# Tuning a nanobody against an archaeal DNA methyltransferase

The surface this nanobody covers has two parts: loops rich in proline and hydrophobic residues, and a helical face lined with lysine and glutamate. It belongs to the methylated-DNA--[protein]-cysteine S-methyltransferase of Candidatus Woesearchaeota. All structures and binding outcomes here are predictions from modeled complexes, not measurements.

Target: MRLDERVWAFVSKVPEGKVTTYGEIAKALGTKAFRAIGGALSRNPTPIVVPCHRVVKSNGGIGGFFGKKRLISKKRELLEKEGIRFKERSDGLYVDDFKRMLFRF

Starting nanobody: QVQLQESGGGLVQAGGSLRLSCAASGSSVSKNIMTWYRQAPGKQREWVATMTTLGVVLYASSVEGRFTLSRDNAKNTVYLQMNSLKPEDTAVYYCNLFKGGRHYWGQGTQVTVSS

Predicted starting complex, target first:
């Protein structure tokens, strides 16, 4: 199975109301190819069904969405409607109660 | 059984508009993820737009700002308003309902945009 499909399969396991990280996906795949994982998420052919919006940064920062800054507000909206709360810091948005909200594979 | 019927396709000149409809039966558009895809001859099917069960809409970058996905729950129908059409929008457009891990497809409606 190609890398992109493996990434999408793991991401599909992340339930509504939880988030995961590039690091957790990398760990599940047995790789450190974080850029390749980010690329796979940007190429997701079925957004929402494969919930790439649930992938955040390892520090709980919201991160990007399809490589476009303007879509970060859409990512926030999707996650907030799923029950994720954010706290604002000077450098961006971070998942509130991140340890509890983190889904591990 | 879930059935989807697309309509509203046709021939239009570049810069024109069309409104596609997808009427669903056997399941509610408001309770399921609704997606439009398109497929041009010899190409892979391409994601166009998705409405979540919570009404949030996400668009492919190639159509954002030009296409609007909406729904009418009373008619159990989703709509794709397509403005500023380009020849590269020429494709068969498919409505999709995702329920219980399964995809349900309509038969498609042809959109042809002439230059």
């Amino acid at each position: 199975m190609r890398l992109d499909e493996r990434v999408w399969a793991f991401v599909s396991k992340v339930p509504e109301g939880k988030v995961t990280t590039y690091g957790e996906i990398a760990k599940a795949l047995g790789t450190k190819a974080f850029r390749a994982i980010g690329g796979a998420l940007s190429r997701n052919p079925t957004p929402i069904v494969v919930p790439c919006h649930r992938v955040v940064k390892s520090n709980g920062g919201i991160g990007g969405f399809f490589g476009k800054k303007r879509l970060i507000s859409k990512k926030r909206e999707l996650l907030e409607k799923e029950g994720i709360r954010f706290k604002e810091r000077s450098d961006g948005l971070y998942v509130d109660d991140f340890k509890r909200m983190l889904f591990r594979f | 059984q879930v059935q989807l019927q697309e309509s509203g396709g046709g021939l239009v000149q570049a810069g024109g508009s069309l409104r596609l409809s997808c009427a669903a039966s056997g399941s509610s558009v408001s309770k399921n993820i609704m997606t439009w895809y398109r497929q041009a001859p010899g190409k892979q099917r391409e994601w166009v737009a998705t409405m979540t069960t919570l009404g949030v809409v996400l668009y492919a970058s190639s159509v954002e700002g030009r296409f609007t996905l909406s729904r009418d729950n009373a008619k159990n129908t989703v709509y794709l308003q397509m403005n500023s059409l380009k020849p590269e929008d020429t494709a068969v457009y498919y409505c999709n309902l995702f329920k219980g891990g399964r995809h349900y497809w309509g038969q498609g409606t042809q959109v042809t945009v002439s230059s």

Residues are numbered sequentially along each chain, without an antibody numbering scheme.

At the start, the binder's Ile33, Thr50, Thr52, Phe98 and His103 gather around the target's Ile48 and Val49, while its framework residues Tyr37 and Trp47 meet target Thr46 and Pro47. CDR2 runs along the helical face, and binder Glu64 forms a salt bridge with target Arg70. Each step mutates the best design so far, called the parent sequence.

## Step 1: T52L

T52L renders the binder far less potent in the prediction. Thr52, in CDR2, rests against target Ile48, and with leucine the model cannot place the nanobody reliably. A hydrophobic partner for isoleucine sounds reasonable, but the longer side chain may lack room.

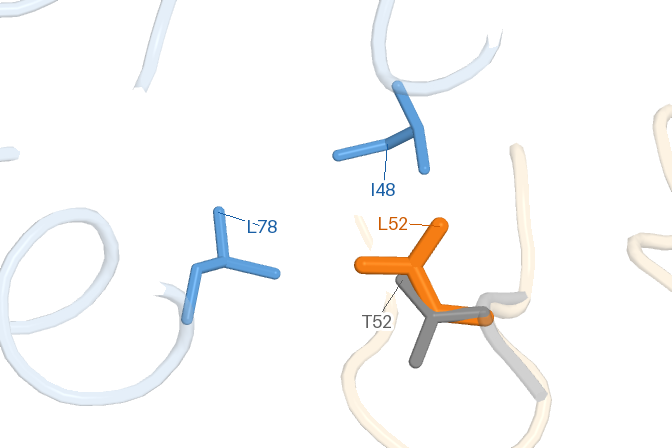
T52L laid onto the parent's pose, with the old side chain in gray, the new one in orange, and target Ile48 and Leu78 in blue. The close-ups each come from a single predicted structure, whose polar contacts are dashed; the text counts only contacts that most of the models share.

## Step 2: L54F

The model's output for L54F is greatly improved binding. This CDR2 position touches target Lys81 both before and after. A flat ring plausibly offers more surface to the lysine's hydrocarbon stem and could attract its positive charge. L54F enters the parent sequence.

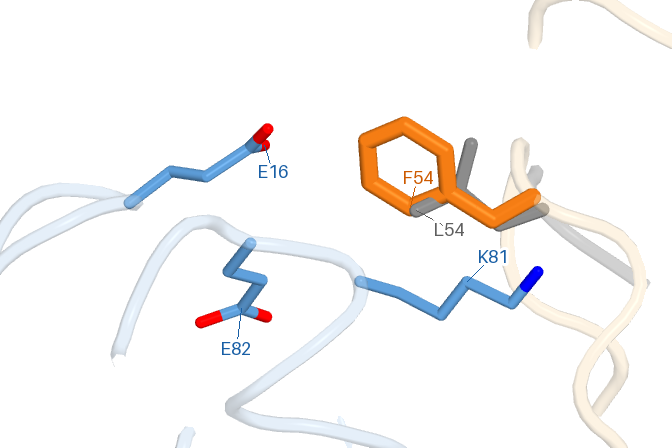
L54F with target Glu16, Lys81 and Glu82.

## Step 3: T52I, L58Y and F98L

For this variant, the interface is predicted to bind far worse. In the parent, Thr52 meets target Ile48, Leu58 in CDR2 meets Phe65, and Phe98 in CDR3 meets Val49. The variant has no dependable bound structure. Enlarging two side chains while shrinking another may spoil the fit, but the blame cannot be divided.

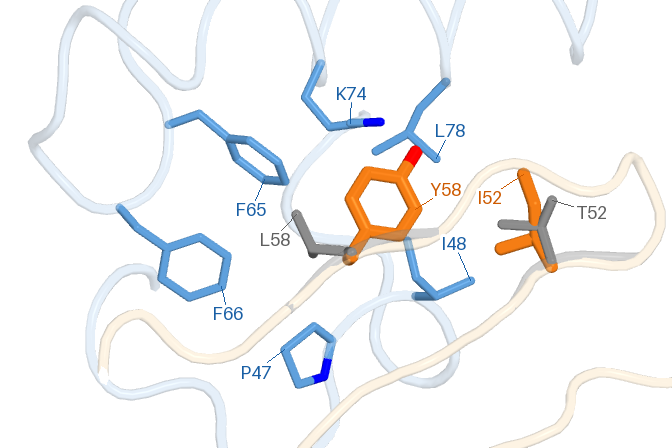
L58Y and T52I laid onto the parent's pose, with target Pro47, Ile48, Phe65, Phe66, Lys74 and Leu78.

## Step 4: V56Y

Should the binder carry V56Y, its predicted affinity will fall sharply. The parent's Val56, in CDR2, nestles against target Lys74, Glu77 and Leu78. Tyrosine leaves the binding arrangement uncertain, perhaps because a large ring cannot sit where the compact valine does.

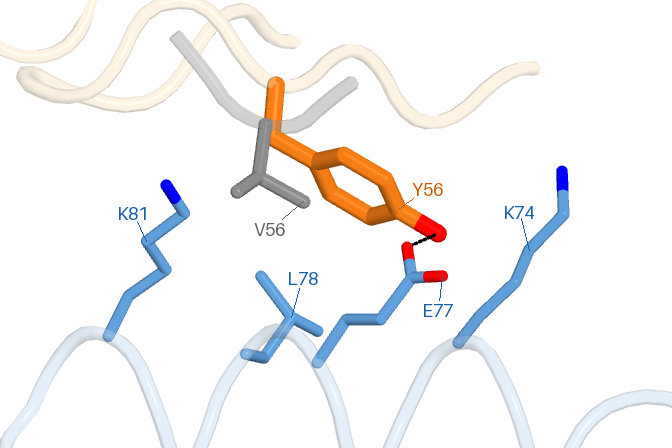
V56Y with target Lys74, Glu77, Leu78 and Lys81.

## Step 5: I33F, V56T and F98L

Introduced together, these mutations severely impair modeled binding. Ile33, in CDR1, normally touches target Ile48 and Val49, and the variant yields no trustworthy complex. Phenylalanine adds bulk there, threonine brings a hydroxyl toward target Leu78, and leucine removes the ring beside Val49. Any of these could matter.

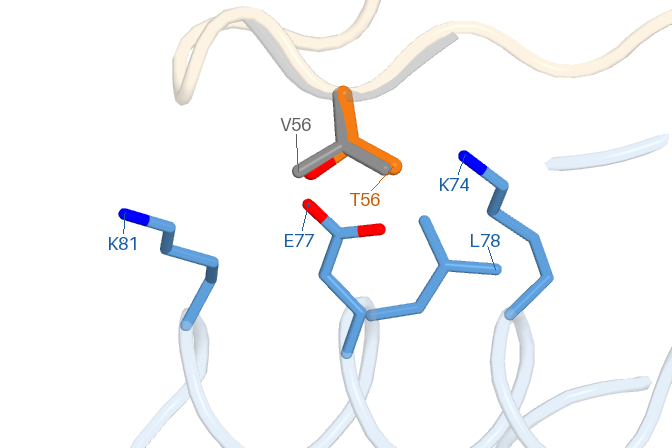
V56T laid onto the parent's pose, with target Lys74, Glu77, Leu78 and Lys81.

## Step 6: I33V, T52A and V56E

This combination is predicted to make the binder much less potent. The smaller Val33 and Ala52 keep their target partners, but Glu56 retains only Leu78, losing Lys74 and Glu77. Binder Tyr37 trades its contact with target Thr46 for a hydrogen bond to the Pro45 backbone, and binder His103 leaves Val49. Looser packing and repulsion from target Glu77 are both possible causes.

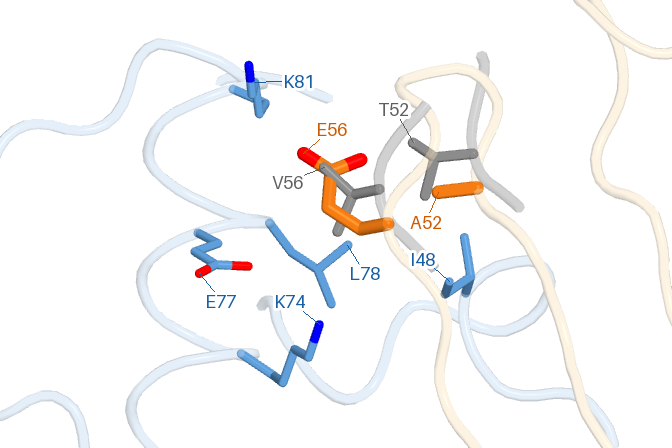
V56E and T52A with target Ile48, Lys74, Glu77, Leu78 and Lys81.

## Step 7: F54T

For F54T, the model reports impaired binding. Threonine still reaches target Lys81, so the partner's identity does not explain the loss. The short side chain probably covers the lysine less well than a ring does.

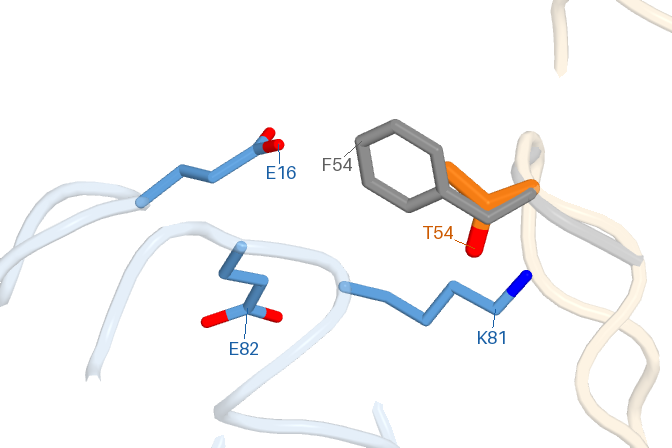
F54T with target Glu16, Lys81 and Glu82.

## Step 8: V56L, V57I and F98L

With these mutations, the interface is expected to bind far worse. The parent's Val57, in CDR2, forms a backbone hydrogen bond with target Lys74, which isoleucine could in principle keep. Suspicion therefore leans toward the longer Leu56 by the helix or the lost ring by Val49, though the modeled complex is too uncertain to check.

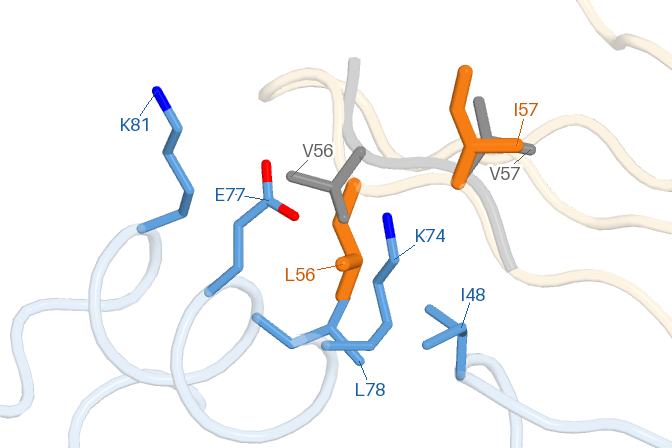
V56L and V57I laid onto the parent's pose, with target Ile48, Lys74, Glu77, Leu78 and Lys81.

## Step 9: I33T, T50S and F54I

If the binder takes on these mutations, its computed affinity drops steeply. Ile33 and CDR2's Thr50 both touch target Ile48 in the parent, and their replacements offer less hydrocarbon. Position 54 also loses its ring beside Lys81. No reliable placement emerges, and the effects cannot be separated.

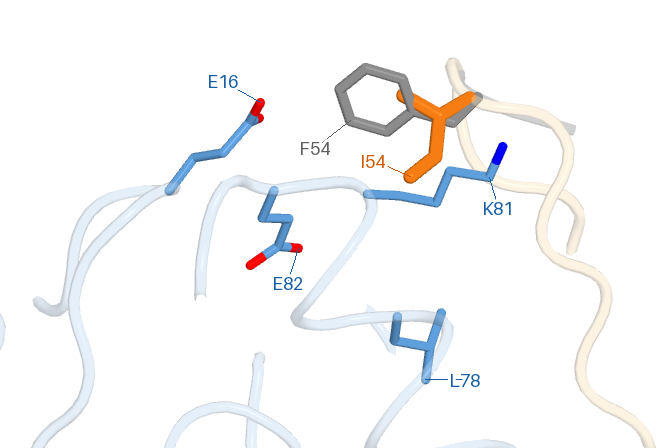
F54I laid onto the parent's pose, with target Glu16, Leu78, Lys81 and Glu82.

## Step 10: I33V, L58I and F98I

In this binder, the trio badly weakens predicted binding. The side chains facing target Ile48, Val49 and Phe65 all stay hydrophobic, yet the model finds no convincing complex. Shape seems to count as well as greasiness.

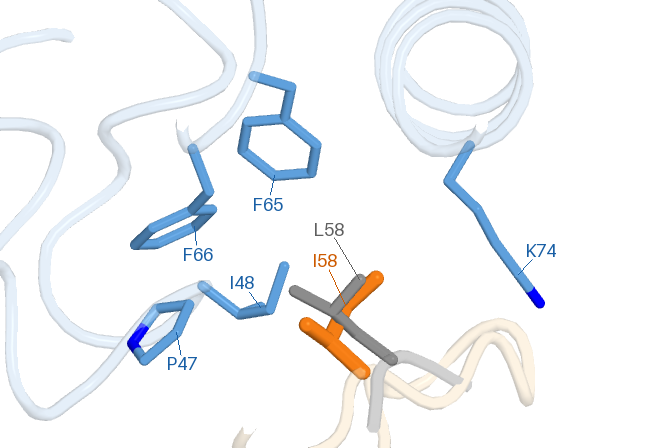
L58I with target Pro47, Ile48, Phe65, Phe66 and Lys74.

## Step 11: V56D

V56D leaves the binder far less potent in the model. Target Lys74 might look like a partner for aspartate, but valine's other neighbors are the acidic Glu77 and the hydrophobic Leu78. With no dependable structure to inspect, a poorly accommodated charge is a reasonable guess.

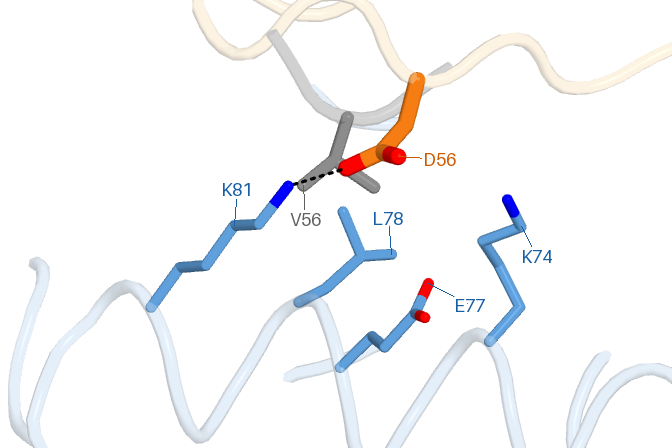
V56D with target Lys74, Glu77, Leu78 and Lys81.

## Step 12: F54M, V56L and F98L

The prediction for this set is heavily impaired binding. Flexible, nonaromatic side chains replace the rings beside target Lys81 and Val49, while leucine lengthens the residue against Leu78. The nanobody's position becomes uncertain. Every variant with F98L has fared badly, but always with other mutations present.

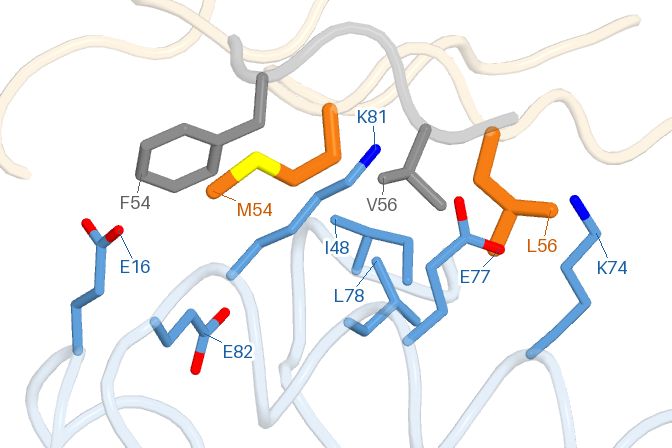
V56L and F54M with target Glu16, Ile48, Lys74, Glu77, Leu78, Lys81 and Glu82.

## Step 13: F98Y

For the F98Y variant, the modeled interface binds about the same. Tyrosine keeps the ring against target Val49, and its hydroxyl appears to be tolerated without adding anything. The parent sequence keeps Phe98.

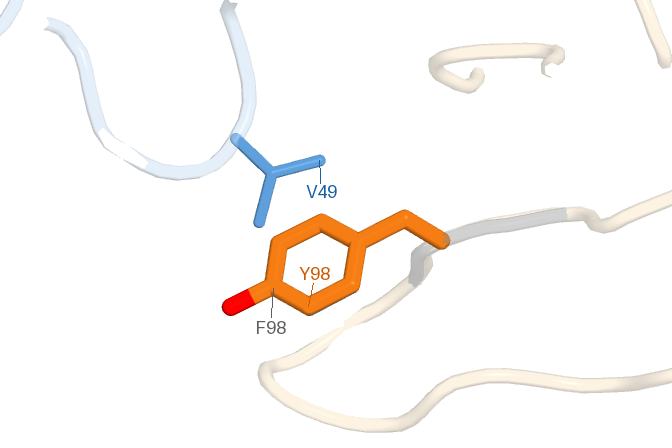
F98Y with target Val49.

## Step 14: T50V, V57I and F98Y

Should the binder carry these three, its predicted affinity will rise sharply. Val50 stays against target Ile48, Ile57 preserves the backbone hydrogen bond with Lys74, and Tyr98 stays against Val49. Binder Trp47 also gains a contact with target Pro45.

Valine swaps threonine's hydroxyl for a methyl at nearly the same size, which should suit Ile48. F98Y alone changed little, pointing toward the CDR2 pair, but neither of those is tested alone. All three join the parent sequence.

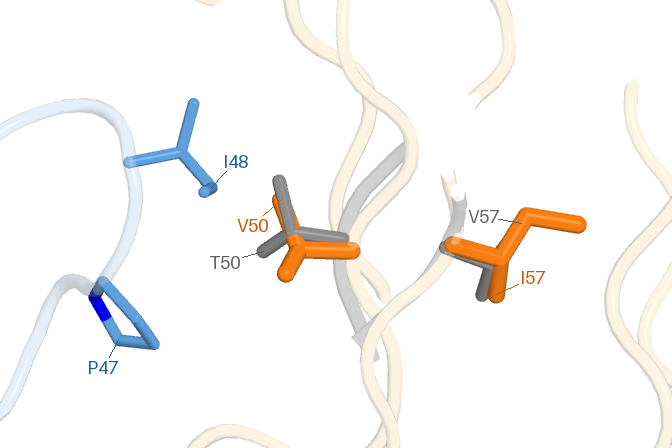
T50V and V57I with target Pro47 and Ile48.

## Step 15: F54H

When introduced into this binder, F54H improves predicted binding. In the current parent, Phe54 touches target Glu16, Lys81 and Glu82. Histidine gives up Glu82, keeps the other contacts and adds a hydrogen bond to Glu16. A ring with polar nitrogens likely suits this charged corner better than a purely hydrocarbon one. F54H is carried forward.

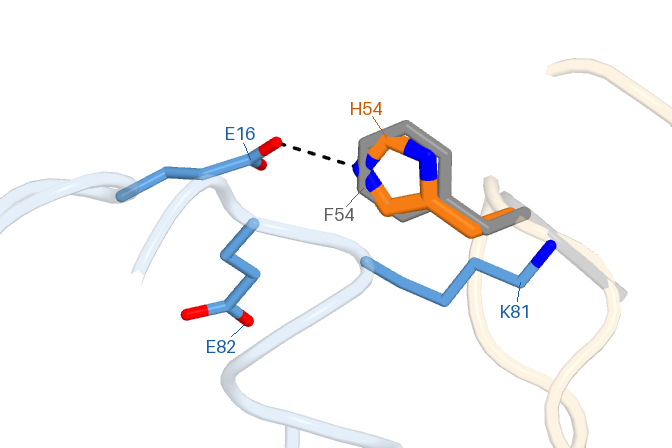
F54H with target Glu16, Lys81 and Glu82.

## Step 16: I57W

I57W renders the binder less potent, according to the model. The backbone hydrogen bond with target Lys74 survives, and the bulky indole gains no target partner. The contacts do not explain the decline, and Ile57 stays.

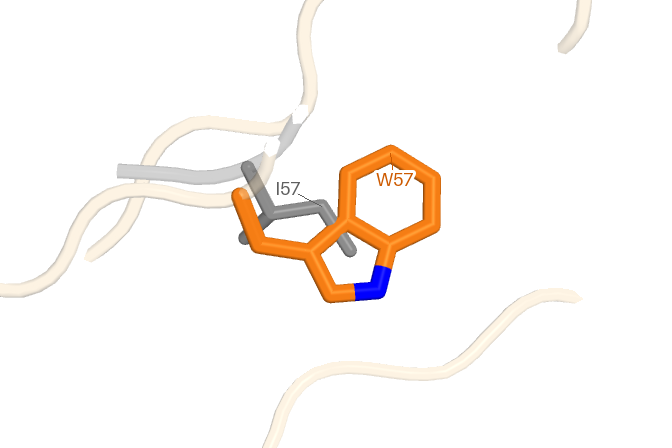
I57W, with no target residue close enough to be drawn.

## The resulting design

The best design comes from step 15 and differs from the start by T50V, L54H, V57I and F98Y. It is predicted to bind far better than the starting nanobody, and its interface is modeled with confidence.

Final nanobody: QVQLQESGGGLVQAGGSLRLSCAASGSSVSKNIMTWYRQAPGKQREWVAVMTTHGVILYASSVEGRFTLSRDNAKNTVYLQMNSLKPEDTAVYYCNLYKGGRHYWGQGTQVTVSS

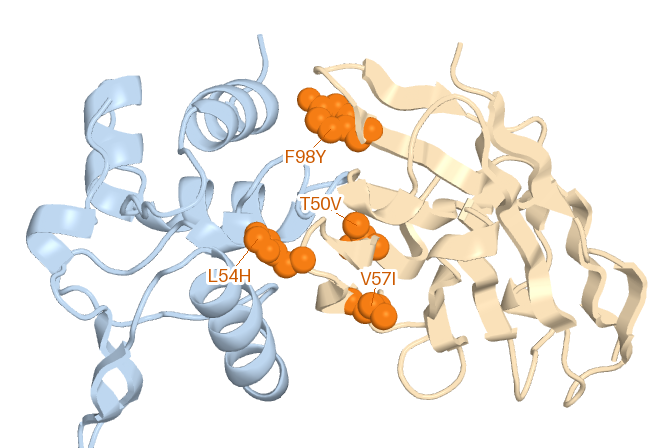
The final complex, with the target in pale blue, the binder in pale orange, and side chains that differ from the start as orange spheres.

## What this target wants

Around the target's Ile48 and Val49, the predictions favor closely fitted, mostly hydrophobic side chains: Ile33, Val50 and Thr52 on the binder, with phenylalanine or tyrosine at 98. Binder Leu58 covers target Pro47 and Phe65. Tyr37, Trp47, His103 and the Glu64 salt bridge to target Arg70 also contribute contacts, though none is mutated here.

On the charged side, they favor a compact valine at binder position 56 against target Leu78, and a backbone hydrogen bond from position 57 to Lys74. Position 54 does best with a ring beside Lys81, especially a histidine that can hydrogen bond to Glu16.

The predictions argue against leucine at 52, threonine at 54, bulk or negative charge at 56, and tryptophan at 57. Replacing Ile33, Leu58 or the ring at 98 also looks risky, though that evidence comes only from combined mutations.